# Mutating a nanobody against ribosomal protein uL23m

The target was large ribosomal subunit protein uL23m from Planctomycetota, possibly a single domain of it: MHLANTRNAYSFEVHPKSNKIQIRSAVEQLYNVKVLEVRTANIKGKPRRRGRFIGLTRHWKKAVVVLHKDNRIDLF

The starting nanobody (VHH) had 116 residues: QLQLVESGGGLVQAGGSLRLSCTASGSANQMGWFRQGPGKEREFVAVISTILGLKYYVDSVKGRFTISRDNAKNTLYLQMNSLKSEDTAVYYCAARRRLPGYEDYWGKGTRVTVSS

Modelled complex:
């Protein structure tokens, strides 16, 4: 949200197997917007306790999606 | 018409955890959670889409709340950890179907109270 205010960019959590082409297509289809750029970063899982077991939260991928300046994502 | 029924709300001490559920009567392209605290406007919390499972969170809950969905059961979840008093609110499930135009649907809400 904050990033969107400065550069019309939105940060999403996406499935780690997603690629930039899939992410662009999904965002454009879901929100009817023109995506100019997609940047991704893989985020490591963090330690988490579940009863007597300690495991990592699942890995996830951050996607920063930059939109055409006349477009905006509406969340409801 | 799509029906949304929330459950899982209740009273919890600060630092505690709670999991909300929302069962939908059918599928939707996007589902999410909103909340309305005492004397406040309704605010966005989190959303998940059916395409690639795209998730988006309001900054105040990042790292503490996790949205997820069971597509087979048409059920949306919100796992709320490290709860704070400012998380006290009525939590609403919302869904959007992609049609010519969008149709938005809302549940009746489930109350969450976080005591200090």
């Amino acid at each position: 949200m904050h990033l969107a205010n400065t550069r019309n960019a939105y940060s999403f959590e996406v499935h780690p197997k997603s690629n930039k082409i899939q992410i662009r297509s999904a965002v454009e289809q879901l929100y009817n917007v023109k995506v100019l750029e997609v940047r991704t970063a893989n985020i490591k899982g963090k330690p988490r306790r579940r009863g007597r077991f300690i495991g990592l939260t699942r890995h996830w991928k951050k996607a920063v999606v930059v939109l055409h300046k006349d477009n905006r994502i509406d969340l409801f | 018409q799509l029906q949304l029924v929330e459950s899982g709300g209740g009273l919890v001490q600060a630092g505690g955890s709670l999991r909300l559920s929302c069962t939908a009567s059918g599928s939707a392209n996007q589902m999410g959670w909103f909340r309305q605290g005492p004397g406040k406007e309704r605010e966005f919390v989190a959303v998940i889409s059916t395409i690639l499972g795209l998730k988006y969170y309001v900054d105040s809950v990042k790292g503490r709340f996790t949205i997820s969905r069971d597509n087979a059961k048409n059920t949306l979840y919100l796992q709320m950890n490290s709860l704070k008093s400012e998380d006290t609110a009525v939590y609403y499930c919302a869904a959007r179907r992609r049609l010519p135009g969008y149709e938005d649907y809302w549940g009746k809400g489930t109350r969450v109270t976080v005591s200090s």

The site spanned a target helix (Q22 to Y31), a strand (Y10 to V14) and nearby loops, including the C-terminal L75 and F76. Initially, binder S49, I51 and L52 lay against the helix, binder L54 to Y56 followed the strand, and binder F34, F44, A94 and R96 met the C-terminus.

Numbering is sequential along each chain, with no antibody scheme, and all mutations are in the binder. Every structure and outcome here is a computed prediction, untested in the lab.

## Design 1: L52F+R98L+D104Y

Binder L52 rested against target Q22, I23 and A26, while R98 grazed target Q29 and L30, and D104 grazed target F76. Predicted binding was reduced relative to the start. No reliable bound structure emerged, so the contacts could not explain the loss.

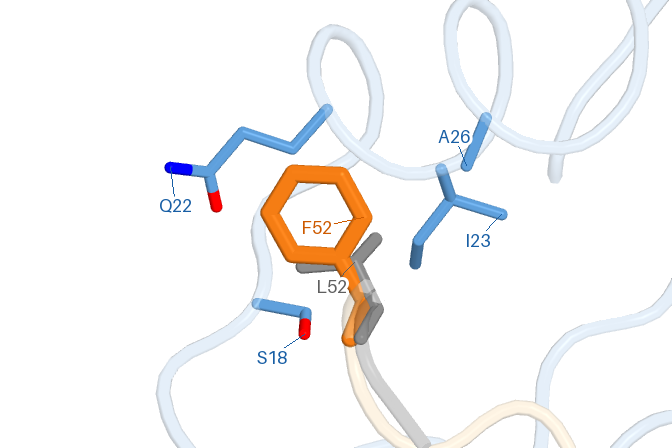
L52F is shown near target S18, Q22, I23 and A26, with the old side chain gray, the new one orange and target residues blue. Dashes in these pictures mark polar contacts in a single prediction; only those that persist from model to model count as bonds in the text.

## Design 2: G32V+S49W+R96M

Binder S49 contacted target L30, and R96 contacted target F76, which G32 only brushed. Predicted binding fell sharply, and the nanobody could not be placed with confidence. Enlarging two small interface residues may have caused crowding, although R96M could also have contributed.

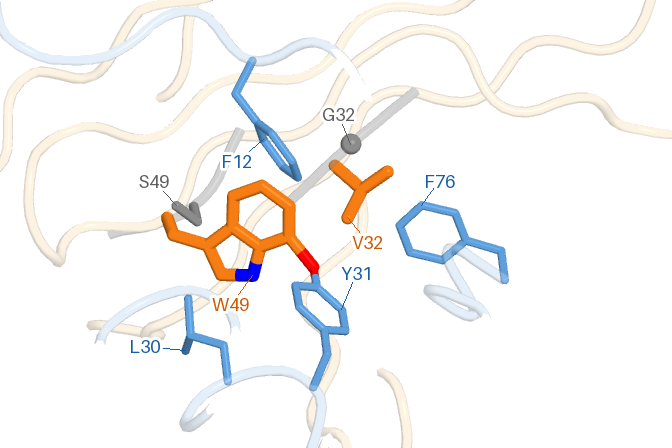
S49W and G32V are shown with target F12, L30, Y31 and F76.

## Design 3: Q30L+M31L+R96M

Binder Q30 lay against target Y31 and hydrogen-bonded to it, M31 had no consistent partner, and R96 touched target F76. The combination reduced predicted binding. Its binding geometry was uncertain, leaving no way to single out a cause.

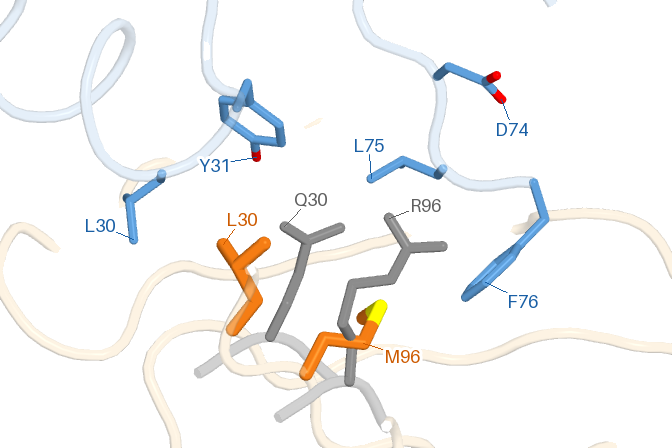
Q30L and R96M appear beside target Y31, D74, L75 and F76.

## Design 4: Y102I

Binder Y102 made no lasting contact with the target. With isoleucine there, predicted binding was essentially unchanged, and the starting sequence was kept. I102 found no partner either, and a new contact between binder Y56 and target Y10 brought no evident benefit.

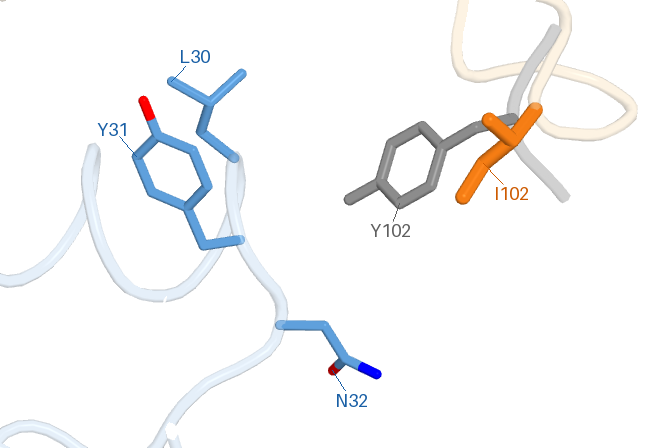
Y102I is shown with target L30, Y31 and N32.

## Design 5: Q30W+L54V

These mutations replaced binder Q30, the hydrogen-bond partner of target Y31, and L54, which touched target V14. Predicted binding was greatly reduced, with no dependable model of the complex. Tryptophan may have been too bulky, valine too short, or both.

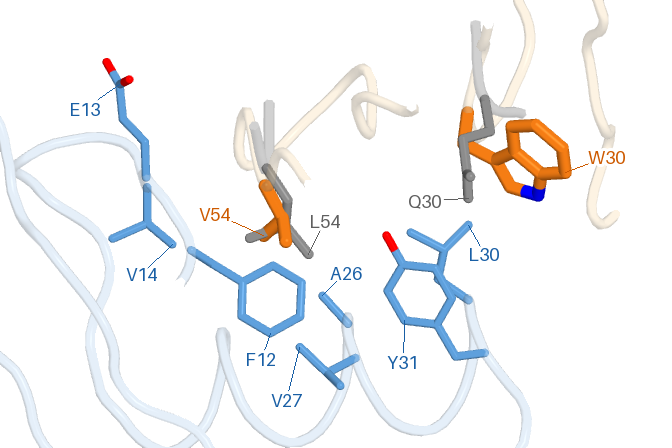
L54V and Q30W appear with target F12, V14, V27, L30 and Y31.

## Design 6: G32I+Y56W+R96E

Binder Y56 sat against target S11, F12 and L75, while R96 and, marginally, G32 met target F76. A large reduction in predicted binding followed, so the start remained the best design so far. The bound arrangement was unresolved, and added bulk or the charge reversal near target D74 were only possible explanations.

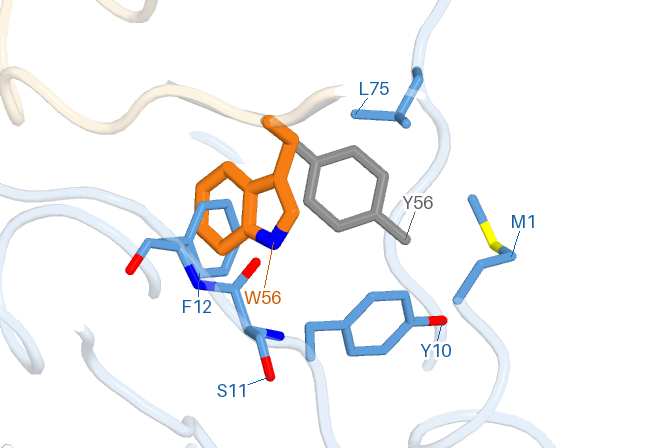
Y56W is laid onto the earlier design's pose, beside target Y10, S11, F12 and L75.

## Design 7: Q30M+G53D

Binder Q30 hydrogen-bonded to target Y31, and G53 lightly touched target E13. Predicted binding improved, making this the best design so far.

M30 gave up the hydrogen bond but stayed against target Y31, while D53 only skimmed target E13 and V14. Binder L52 gained contact with target S18, and binder W106 with target F76. Methionine's flexible, sulfur-containing chain often suits aromatic rings, which may have helped, but neither mutation was tested alone.

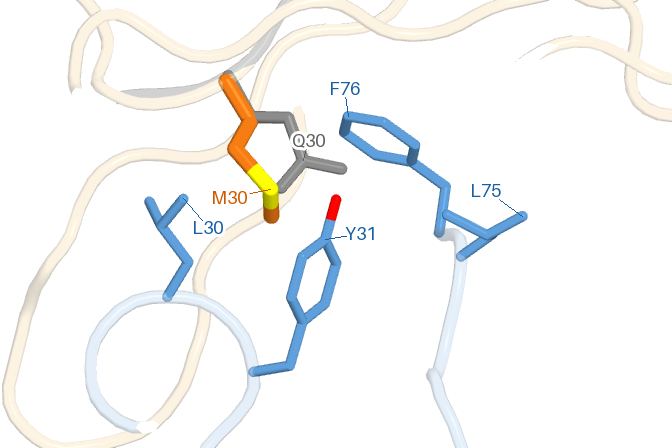
Q30M is shown with target L30, Y31, L75 and F76.

## Design 8: D53G+L54M+R98A

In the best design so far, binder D53 skimmed the target strand and L54 touched target V14 and A26. Binder R98 lay against target Q29 and hydrogen-bonded to its backbone. Predicted binding was about unchanged, and the set was not kept.

M54 reached target F12, V14 and V27, but A98 had no stable contact, and binder R96 lost a hydrogen bond to the backbone of target D74. Gains and losses may have cancelled.

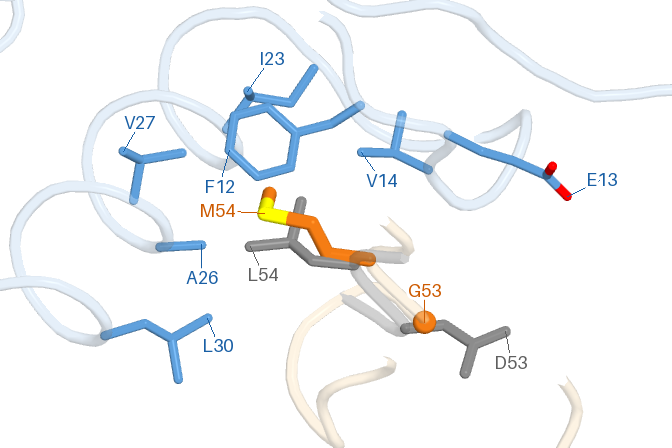
L54M and D53G appear with target F12, E13, V14, A26 and V27.

## Design 9: L54M

Here only binder L54, the neighbor of target V14 and A26, changed. This improved predicted binding, and M54 was carried forward.

Methionine again touched target F12, V14 and V27, and the bond from binder R96 to target D74 again disappeared. The longer, unbranched chain probably fitted the hydrophobic space between strand and helix better. By comparison, D53G and R98A together appeared to have offset that benefit in design 8.

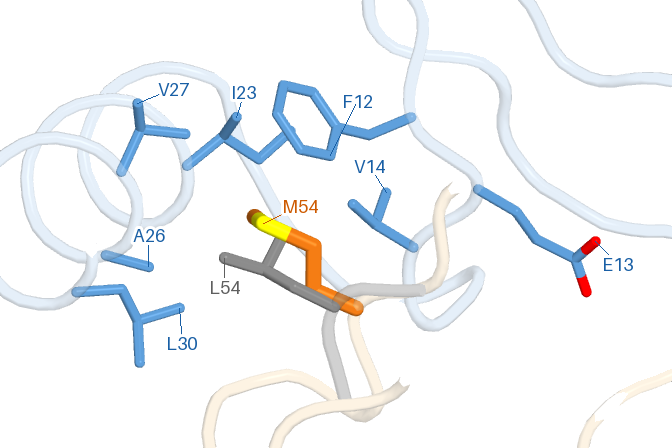
L54M is shown among target F12, V14, I23, A26 and V27.

## Design 10: D53Y+A95I

Both binder residues made only glancing contacts, D53 with target E13 and V14, and A95 with target F76. Predicted binding was reduced, and the pair was dropped.

Y53 settled against target H15, I95 still only grazed target F76, and binder Y102 gained a hydrogen bond to the backbone of target Q29. These added contacts did not explain the decline.

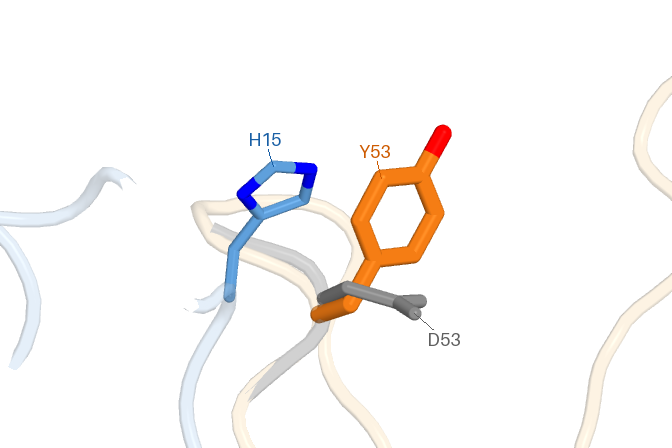
D53Y is shown beside target H15.

## Design 11: N29I+S49A+D104N

Binder N29 had no regular partner, S49 touched target L30, and D104 touched target F76. The result was improved predicted binding, and all three mutations were kept.

I29 joined A49 against target L30, and N104 stayed on target F76. Binder F34 also picked up target L75, and binder L99 picked up target Q29. Surrounding a leucine with nonpolar groups and removing a charge beside a phenylalanine plausibly made both easier to bury, though the individual contributions were not separated.

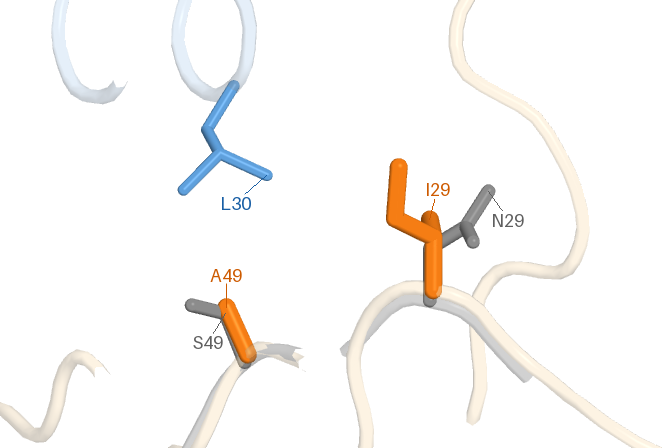
S49A and N29I appear with target L30.

## Design 12: I51V

Binder I51 lay against target A26 and L30. Shortening it left predicted binding roughly unchanged, so isoleucine stayed. Valine held both contacts, although binder I29 lost touch with target L30. The extra carbon of isoleucine seemed dispensable.

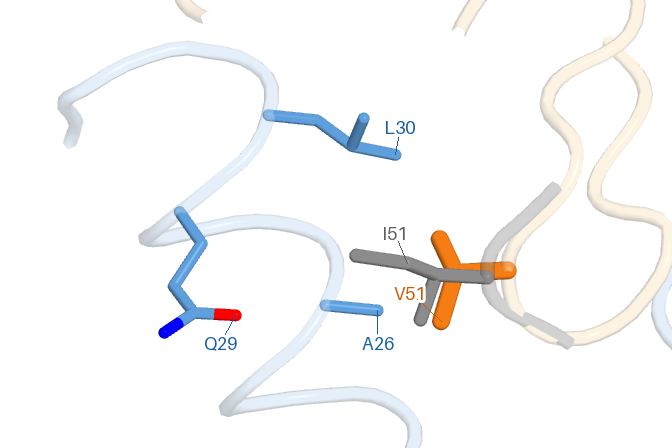
I51V is shown with target A26, Q29 and L30.

## Design 13: L52F

Binder L52 contacted target S18, Q22, I23 and A26 and shared a backbone hydrogen bond with target H15. Phenylalanine reduced predicted binding and was not retained.

F52 kept the hydrogen bond and the other contacts except target I23, which binder M54 now touched. The flat, rigid ring probably fitted this recess less well than leucine.

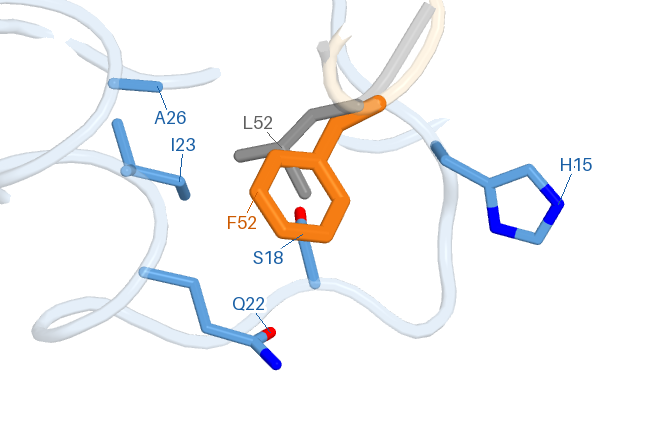
L52F appears with target H15, S18, Q22, I23 and A26.

## Design 14: Y102Q

Binder Y102 still lacked a consistent target contact. There was no appreciable change in predicted binding, and tyrosine stayed. Glutamine did not engage the target either, suggesting, as isoleucine had, that this side chain mattered little.

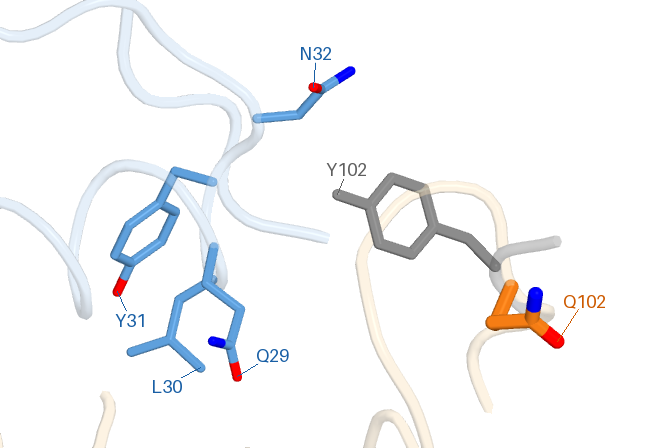
Y102Q is shown with target Q29, L30, Y31 and N32.

## Design 15: M54V+N104M

Binder M54 touched target F12, V14 and V27, and N104 touched target F76. Predicted binding was strongly reduced, and both mutations were discarded.

V54 contacted target F12 and L30 but no longer V14 or V27. M104 stayed on target F76, yet binder W106 lost that residue and binder F34 lost target L75. Valine was probably too short, consistent with design 5, but M104 may also have disturbed packing around the target's C-terminus.

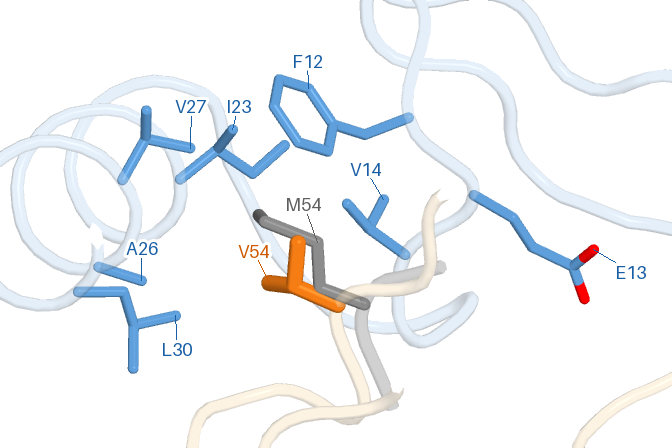
M54V is shown among target F12, V14, V27 and L30.

## Design 16: M30P+L99S

By now binder M30 contacted target L30, Y31 and F76, and L99 contacted target Q29 and L30. Replacing both reduced predicted binding.

P30 only brushed target Y31 and F76, and S99 had no steady partner. The lost hydrophobic packing likely outweighed a restored hydrogen bond from binder R96 to the backbone of target D74. Proline may also have constrained the loop.

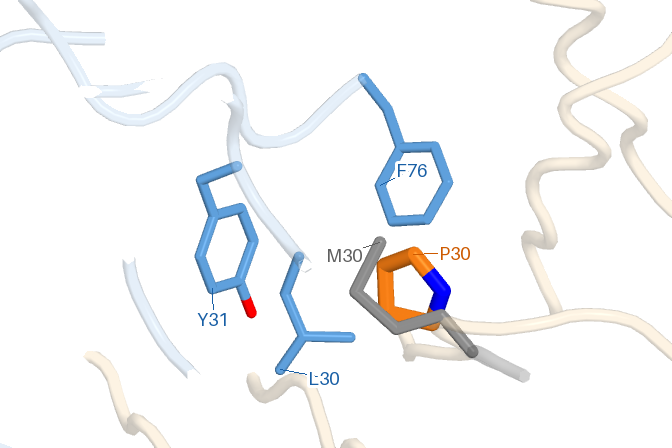
M30P appears with target L30, Y31 and F76.

## The final design and what this target wants

Design 11 was the best overall, carrying N29I+Q30M+S49A+G53D+L54M+D104N. Its predicted binding was greatly improved over the start, and its interface was modelled with confidence.

Final sequence: QLQLVESGGGLVQAGGSLRLSCTASGSAIMMGWFRQGPGKEREFVAVIATILDMKYYVDSVKGRFTISRDNAKNTLYLQMNSLKSEDTAVYYCAARRRLPGYENYWGKGTRVTVSS

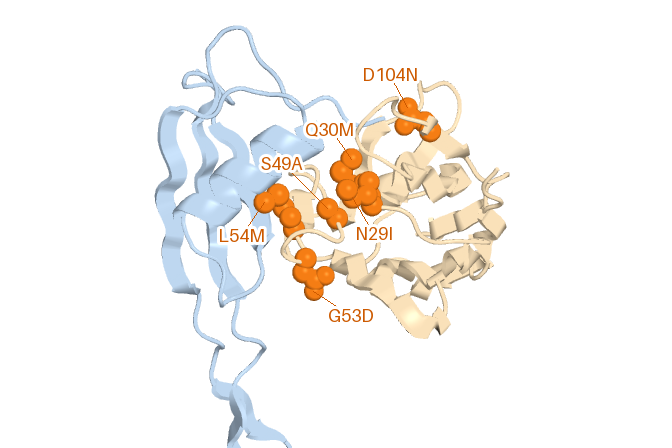
The final complex is shown with the target pale blue, the binder pale orange and side chains that differ from the start as orange spheres.

Along the target helix, the predictions favored aliphatic binder side chains: I29, A49, L99 and isoleucine or valine at 51 around target L30, plus L52 against target I23. Flexible methionines suited the junctions, with M54 linking target F12, V14 and V27, and M30 linking target L30, Y31 and F76. Of the retained mutations, only L54M was shown to improve predicted binding by itself.

On the strand, the favored design kept binder K55, with a backbone hydrogen bond and salt bridge to target E13, and aromatic Y56 against target Y10 to F12. Target L75 and F76 were enclosed by binder aromatics F34, F44, Y56 and W106, along with V47, A94, R96 and neutral N104. Binder position 102 tolerated both replacements tried.

The predictions disfavored phenylalanine at binder position 52. Less certainly, because these mutations came in combinations, they argued against valine at 54, proline or tryptophan at 30, serine at 99, replacing R96, and extra bulk at 32, 49 or 56. Overall, they favored closely fitting nonpolar side chains over simply larger ones.